# Fitting a minibinder to a DUF4286 family protein

The surface covered by the binder centres on the strands of its target, a DUF4286 family protein, where aromatic, aliphatic and polar side chains lie together. Helices and loops, some rich in acidic residues, border this patch. The binder is a 92-residue miniprotein that meets it with two helices and nearby loops.

Target sequence: MFIYNTTFHIDDDILDDGLVFLKKVYIPQALVSGELYEARLSFIHHQHEESGSSFSLQFRTQSVEDLNNWAQTDGFILQQKMVELFGNKMTGFNTLLEEIDFYK

Starting binder: HKMSKISAIKKPLRIQLIQARKSQEAKNAGNAPEFIEGPPMILAMQIISILKEEGNDKAAKKLEKFAKEQEEKGLSMLDTMVPIIEFILKNA

This is the structural model for those sequences.
């Protein structure tokens, strides 16, 4: 079981628009194929004041193959839309996690 | 005083570098590569734009030249991403 995490940094002047994009465009479209599921969007708290705000968006996926297929299709389209809408004001940084154990 | 936008993104960028290097090592050892998302030239273009916006035209020009040189090598996205991130972290 894998978790695909993207850490987004969003500039202050487009924060509301960036969050609307994630909630209304990115997440719904990312879920369409079923290759990614169980979306979790989290605000990343910092102890020091910084420029902009950071968020973690995580999806579950069953395999690296499913993730790669998604990345070449929906993922590519969503990245193009994000760059077109926001340019350098919204950036994403990807990390692949493998779930070792689950504890309740 | 707020930190610059470049300073704010350096931590997630360092984490991405660690993963990219591990994937490159696995590929070089003959193992299946880990997932690598995102074209390195899009990252470079975004950082160039940020550097210009923050008044660091010198670093922006250096990164633009470096990114063109890396693209001309015709290497895989993984083999291009590692040196692009390293250059950004060193020079921005």
């Amino acid at each position: 079981m894998f978790i695909y995490n993207t850490t987004f940094h969003i500039d202050d002047d487009i924060l509301d628009d960036g969050l609307v994009f994630l909630k209304k465009v990115y997440i719904p479209q990312a879920l369409v194929s079923g290759e990614l599921y169980e979306a979790r969007l989290s605000f990343i708290h910092h102890q020091h004041e910084e420029s902009g705000s950071s968020f973690s968006l995580q999806f579950r996926t069953q395999s690296v193959e499913d993730l790669n297929n998604w990345a070449q299709t929906d993922g590519f389209i969503l990245q193009q839309k994000m760059v077109e809408l926001f340019g350098n004001k919204m950036t994403g940084f990807n990390t692949l996690l493998e779930e070792i154990d689950f504890y309740k | 005083h707020k930190m610059s936008k470049i300073s704010a993104i350096k931590k997630p960028l360092r984490i991405q570098l660690i993963q990219a290097r591990k994937s490159q090592e696995a590929k070089n050892a003959g193992n299946a590569p880990e997932f690598i998302e995102g074209p390195p030239m899009i990252l470079a273009m975004q950082i160039i734009s940020i550097l210009k916006e923050e008044g660091n035209d010198k670093a922006a020009k250096k990164l633009e030249k470096f990114a063109k040189e890396q693209e001309e090598k015709g290497l895989s996205m993984l083999d291009t991403m590692v040196p692009i991130i390293e250059f950004i972290l060193k020079n921005a």

Every structure and every effect on binding described here comes from computation, not measurement. Each candidate is made from the current lead and compared with it, beginning with the starting binder.

## Candidate 1

What happens when Ile15Val in helix 1 is combined with Glu37Lys in a loop?

Result: Predicted binding is greatly reduced. In the lead, Ile15 only grazes target Thr95, while the backbone of binder Glu37 hydrogen-bonds to target Asn94. The candidate cannot be placed reliably on the target, and the pairing hides which change is responsible.

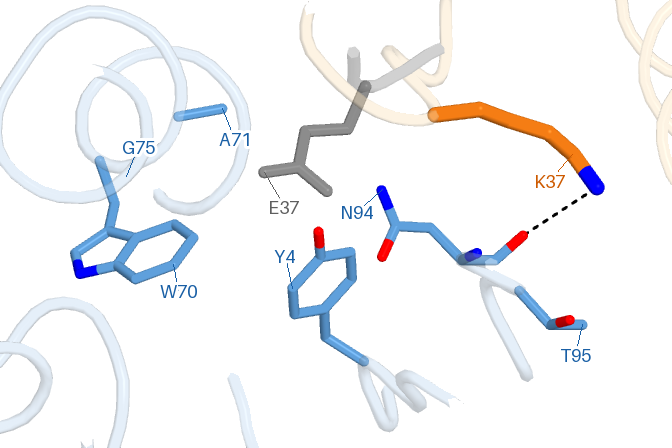
Glu37Lys, with the old side chain in gray, the new in orange, and target residues including Tyr4, Ala71 and Asn94 in blue. These views use one predicted model apiece and draw its polar contacts as dashes; the description keeps to bonds found in a majority of the models.

## Candidate 2

How does helix 1 respond to Ala8Phe with Pro12Gly?

Result: The candidate is less likely to bind, by the model. The lead's Ala8 lightly brushes target His9, Glu50 and Ser51, and its Pro12 rests against target Thr7 and Phe93. No dependable arrangement emerges afterward. Phenylalanine may crowd its site, or glycine may give up useful nonpolar contact.

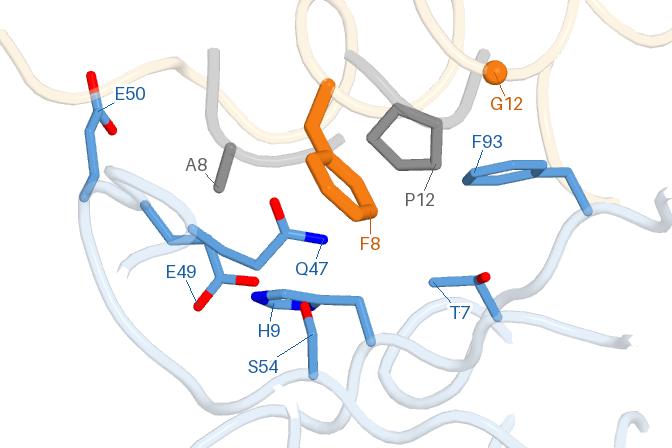
Ala8Phe and Pro12Gly beside target Thr7, His9, Glu50 and Phe93.

## Candidate 3

What does Ile50Ser in helix 2 do?

Result: Predicted binding is greatly improved, and this becomes the current lead. Isoleucine lies against target Asn88, whereas serine hydrogen-bonds to it, and a small hydroxyl plausibly suits that polar amide better. Elsewhere, binder Met3 gains a backbone hydrogen bond with target Glu49, binder Gln46 shifts its packing from target Thr91 to Asn88, and binder Ser49 loses its hydrogen bond to that asparagine.

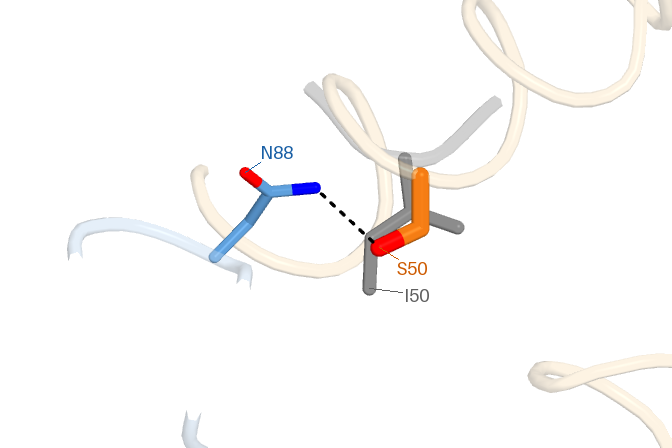
Ile50Ser next to target Asn88.

## Candidate 4

What follows from Met3Arg in the N-terminal loop and Ile42Asn in helix 2?

Result: This is expected to be a much weaker binder. The lead's Met3 contacts target Glu50 and pairs its backbone with target Glu49 and Ser51. Arginine forms a salt bridge with Glu50 but loses the Glu49 bond. Binder Asn42 hydrogen-bonds to target Gln79, which isoleucine hardly reaches, and further hydrogen bonds appear elsewhere. These contacts do not explain so large a decline.

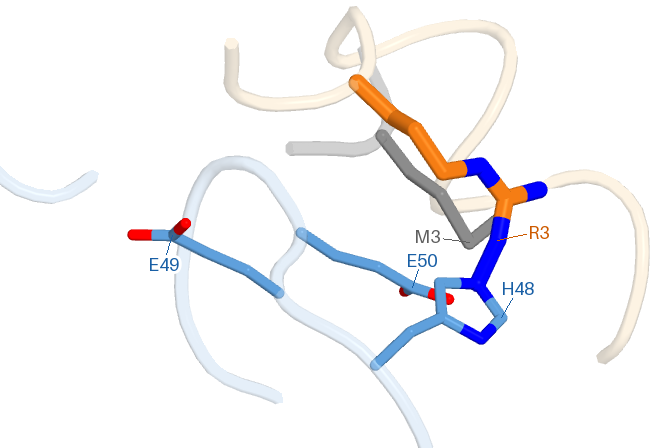
Met3Arg alongside target His48, Glu49 and Glu50.

## Candidate 5

How does the lead fare with Pro12Ile in helix 1 and Glu53Arg in helix 2?

Result: By the model, it becomes far less likely to bind. Binder Pro12 sits on target Thr7 and Phe93, while binder Glu53 hydrogen-bonds to target Asn88 near the negatively charged target Asp11. Arginine might seem to relieve that repulsion, yet the candidate has no credible bound structure, and either change could be the cause.

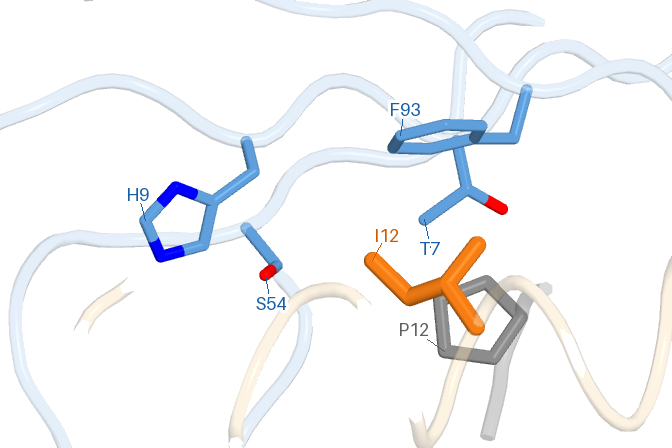
Pro12Ile among target Thr7, His9, Ser54 and Phe93.

## Candidate 6

What is the effect of Phe35Val, in the loop between helices 1 and 2?

Result: Predicted binding is essentially unchanged, so the lead is kept. Phenylalanine spans target Tyr4, Leu67 and Leu96, whereas valine reaches only Leu96. The full aromatic ring appears dispensable, at least when a nonpolar side chain replaces it.

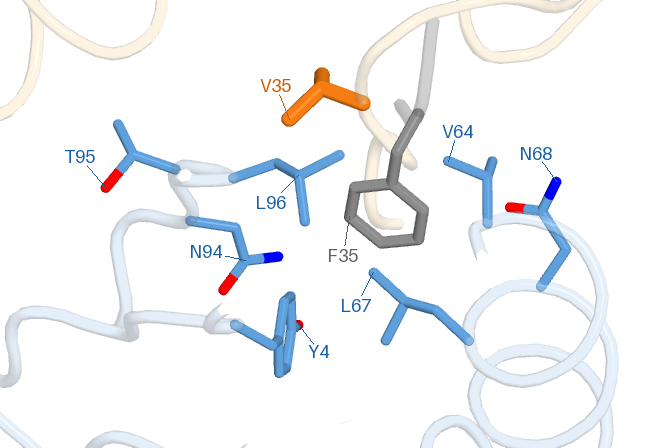
Phe35Val with target Tyr4, Leu67 and Leu96.

## Candidate 7

What does Glu37Lys do alone?

Result: It is predicted to destabilize the complex severely. In this lead, Glu37 only skims target Asn94, yet with lysine the binder finds no convincing placement. That faint contact cannot explain the loss, though the charge reversal may matter. This change could have been enough to undo candidate 1.

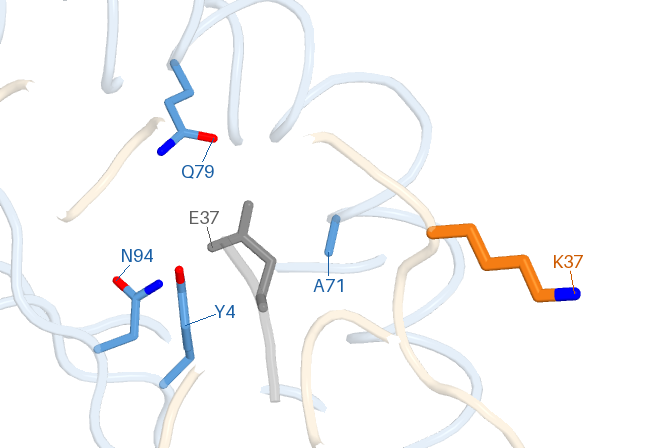
Glu37Lys laid onto the earlier design's pose, near target Tyr4, Ala71, Gln79 and Asn94.

## Candidate 8

How does Ala8Val in helix 1 affect the complex?

Result: Valine is predicted to stabilize it and is carried into the new lead. Alanine contacts target Glu50, and valine extends to target His9 as well, while binder Lys2 gains contact with target Ser51. A modest increase in bulk probably fills spare room here.

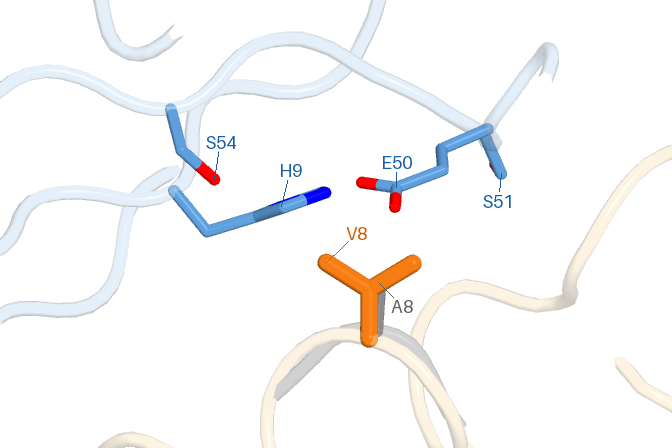
Ala8Val beside target His9, Glu50, Ser51 and Ser54.

## Candidate 9

What comes of the two loop changes Met3Tyr and Phe35Ser?

Result: Predicted binding is sharply reduced. Tyrosine keeps methionine's contact with target Glu50 but loses the backbone hydrogen bonds to target Glu49 and Ser51. Serine merely brushes target Asn68, leaving the patch that phenylalanine covers at target Tyr4, Leu67 and Asn94 through Leu96. Binder Lys2 and Pro39 also lose contacts. Both lost backbone pairing and lost nonpolar cover could contribute.

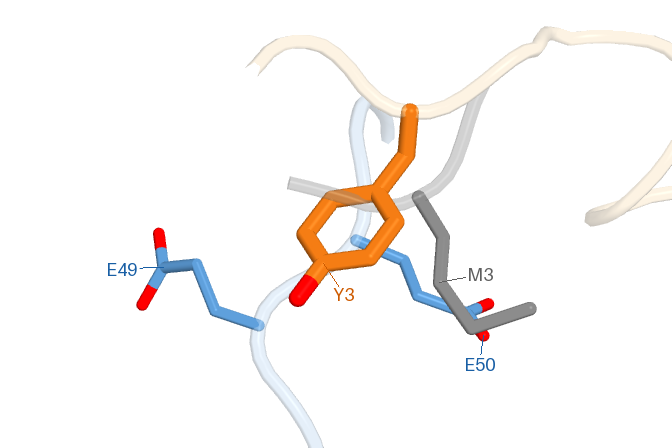
Met3Tyr near target Glu49 and Glu50, with the old binder laid onto the new pose.

## Candidate 10

What happens when Gln16Ser shortens a polar side chain in helix 1?

Result: A much weaker binder is expected. The lead's Gln16 makes only glancing contact with target Phe93 and Asn94, but the serine version cannot be positioned with confidence. Glutamine's reach or its greater preference for helices may matter, though the contacts alone leave this unexplained.

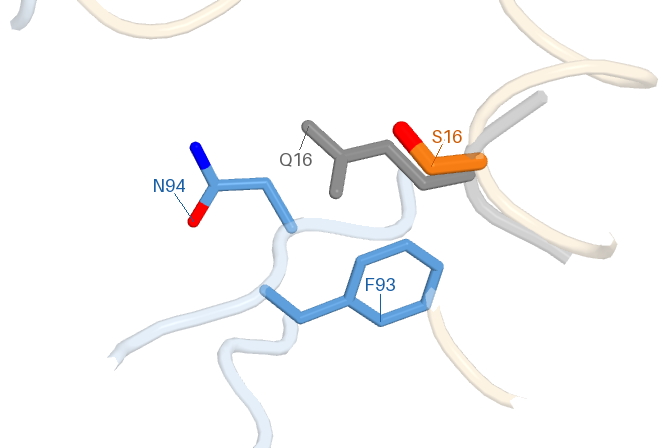
Gln16Ser next to target Phe93 and Asn94.

## Candidate 11

How does Gln46Trp in helix 2 turn out?

Result: The model makes binding far less likely. Glutamine hydrogen-bonds to the backbone of target Gly87 and Met90 and nestles against target Asn88 and Thr91. Tryptophan yields no trustworthy complex, probably because its bulky ring cannot reproduce the amide's bonding in that space.

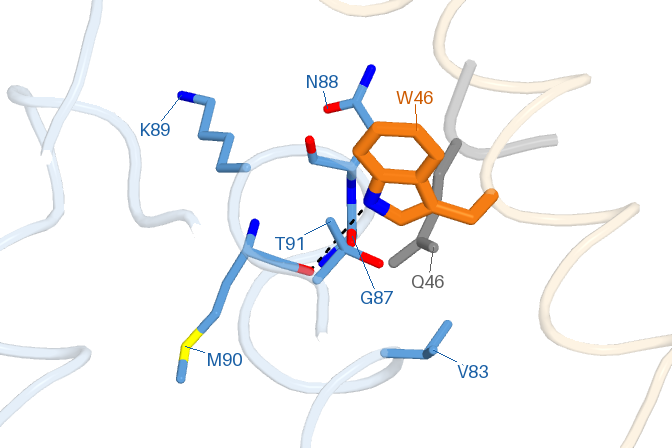
Gln46Trp with target Gly87, Asn88, Met90 and Thr91.

## Candidate 12

What does Ser50Ile do now that the binder carries Val8?

Result: The reversal is predicted to destabilize the complex strongly. The hydrogen bond to target Asn88 gives way to simple packing. Binder Lys2 also loses touch with target Glu50 and Ser51, and binder Met3 loses its backbone bond to target Glu49. This mirrors candidate 3 and supports a preference for a small polar side chain.

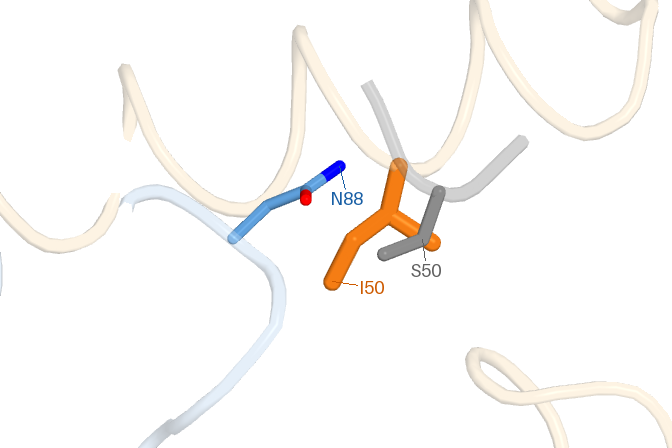
Ser50Ile facing target Asn88.

## Candidate 13

What is the combined effect of Gln19Met in helix 1 and Glu53Ser in helix 2?

Result: Predicted binding is heavily reduced. Binder Gln19 lies along target Thr95 and hydrogen-bonds to the backbone of target Leu96, while binder Glu53 bonds to target Asn88. Methionine lacks glutamine's amide, and serine may be too short to replace glutamate. With paired changes and no reliable new structure, both explanations stay open.

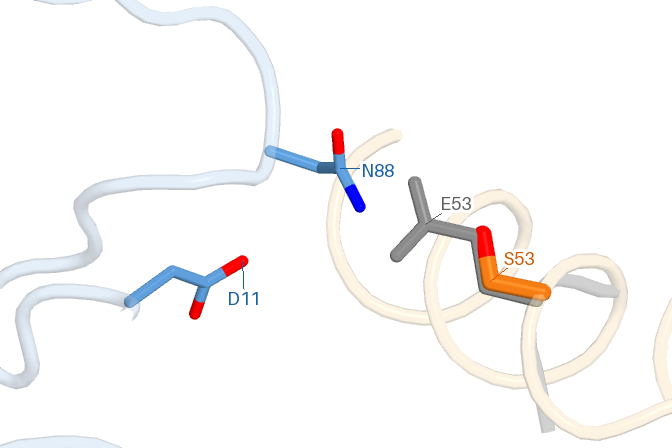
Glu53Ser laid onto the earlier design's pose, beside target Asp11 and Asn88.

## Candidate 14

What does Pro12Arg do as a single change?

Result: The candidate is far less likely to bind, by the model. Proline fits against target Thr7 and Phe93, whereas arginine leaves the binder without a well-defined position. This site seems to favor a compact nonpolar ring, a reading consistent with the paired glycine and isoleucine changes.

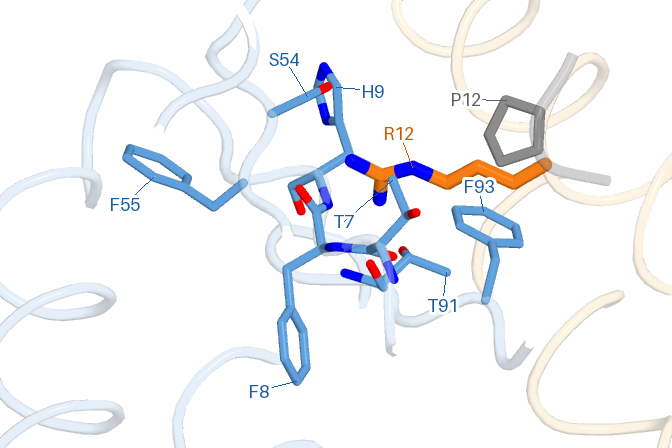
Pro12Arg laid onto the earlier design's pose, among target Thr7, His9 and Phe93.

## Candidate 15

How do Ile36Asp and Pro39Asn, both between helices 1 and 2, affect the design?

Result: It is expected to be a stronger binder and becomes the current lead. Where isoleucine leans on target Asn68, aspartate hydrogen-bonds to it through the binder's backbone and also contacts target Ala71. Asparagine gives up proline's contact with target Gln79 and finds no steady partner, while binder Gln19 gains packing against target Leu96. The loop may settle more favorably, but neither change can be credited alone.

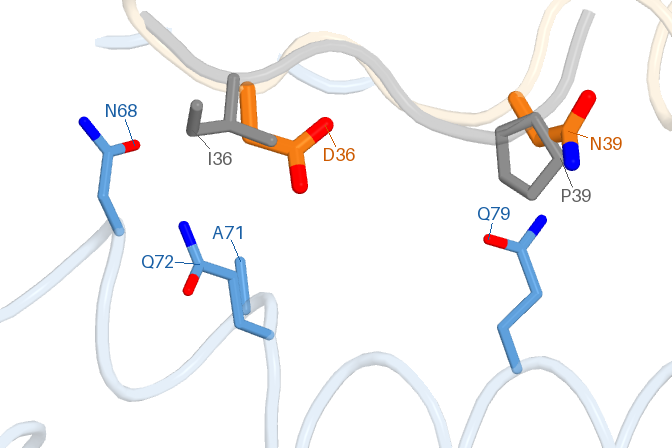
Ile36Asp and Pro39Asn near target Asn68, Ala71, Gln72 and Gln79.

## Candidate 16

What happens with Phe35Asn in that loop and Glu53Tyr in helix 2?

Result: The pair is predicted to destabilize the complex greatly. The lead's Phe35 covers target Leu67, Thr95 and Leu96, and its Glu53 bonds to target Asn88. No secure binding arrangement remains. A polar amide may suit the leucines poorly, although tyrosine could also be at fault.

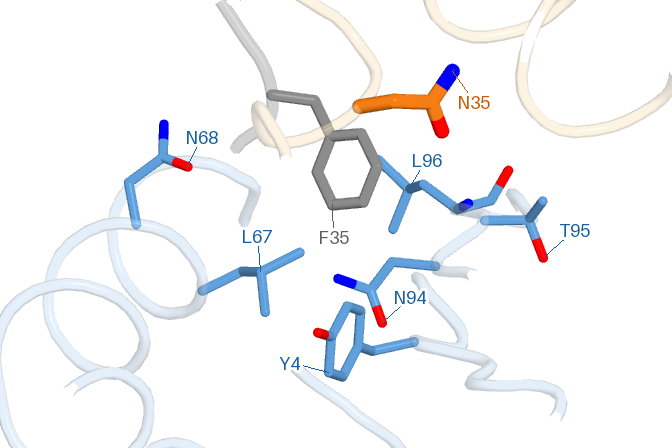
Phe35Asn laid onto the earlier design's pose, with target Leu67, Thr95 and Leu96.

## Candidate 17

How does Glu53Leu fare by itself?

Result: Predicted binding is reduced. Leucine removes the like charge near target Asp11, but it also trades the hydrogen bond to target Asn88 for a faint touch. The bond appears to be worth more than the repulsion costs.

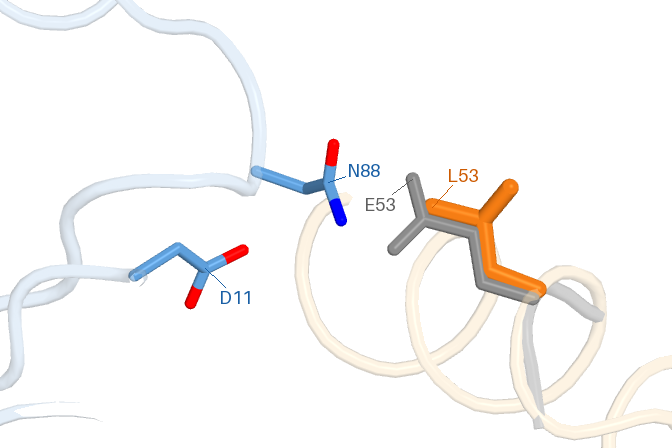
Glu53Leu near target Asp11 and Asn88.

## Candidate 18

What follows from Val8Thr in helix 1 and Ile42Gln in helix 2?

Result: A weaker binder is expected. Threonine contacts target Glu50, as valine does in this lead. Glutamine keeps isoleucine's contact with target Gln79, adds a hydrogen bond to it and reaches target Val83. However, binder Asp36 loses its hold on target Asn68 and Ala71, which may outweigh those gains. The two changes are not separated.

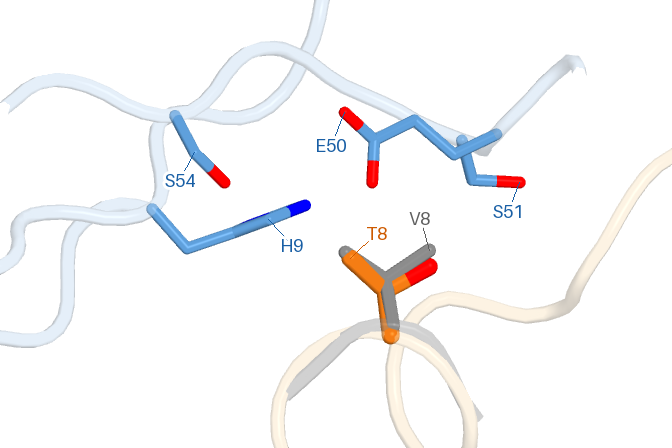
Val8Thr beside target His9, Glu50, Ser51 and Ser54.

## The best design

Candidate 15 is the best overall. It carries Ala8Val, Ile36Asp, Pro39Asn and Ile50Ser, and its predicted binding is greatly improved over the start, with a confidently modelled interface.

Final binder: HKMSKISVIKKPLRIQLIQARKSQEAKNAGNAPEFDEGNPMILAMQIISSLKEEGNDKAAKKLEKFAKEQEEKGLSMLDTMVPIIEFILKNA

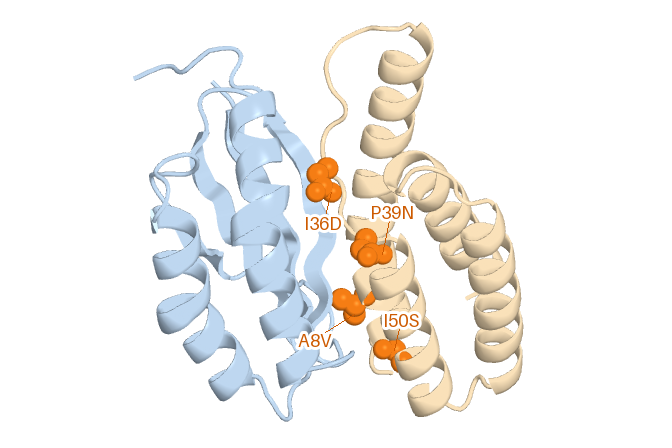
The whole final complex, with the target in pale blue, the binder in pale orange and the side chains that differ from the start as orange spheres.

## What this target wants from a binder

Along the binder's helix 1, the predictions favor nonpolar Ile9, Pro12 and Leu13 around target Phe93, valine at position 8, and glutamine over serine at 16. Binder Gln19 bonds to the backbone of target Leu96. Near the N-terminus, binder Lys2 and Lys5 form salt bridges with target Asp12 and Asp11, and binder Met3 pairs backbones with target Glu49 and Ser51. Of these binder positions, only 8, 12 and 16 are tested singly.

In helix 2, the predictions favor hydrogen-bonding side chains around the target's Asn88 loop: glutamine at 46, serine at 50 and glutamate at 53. In the binder's connecting loop, they accept phenylalanine or valine at 35 and favor Asp36 together with Asn39.

The single changes they disfavor are arginine at 12, serine at 16, lysine at 37, and hydrophobic replacements at 46, 50 or 53. Polar residues at 35 also look risky, although they appear only in paired changes. A new hydrogen bond or salt bridge does not by itself ensure better predicted binding, so each change needs to be judged across the whole interface.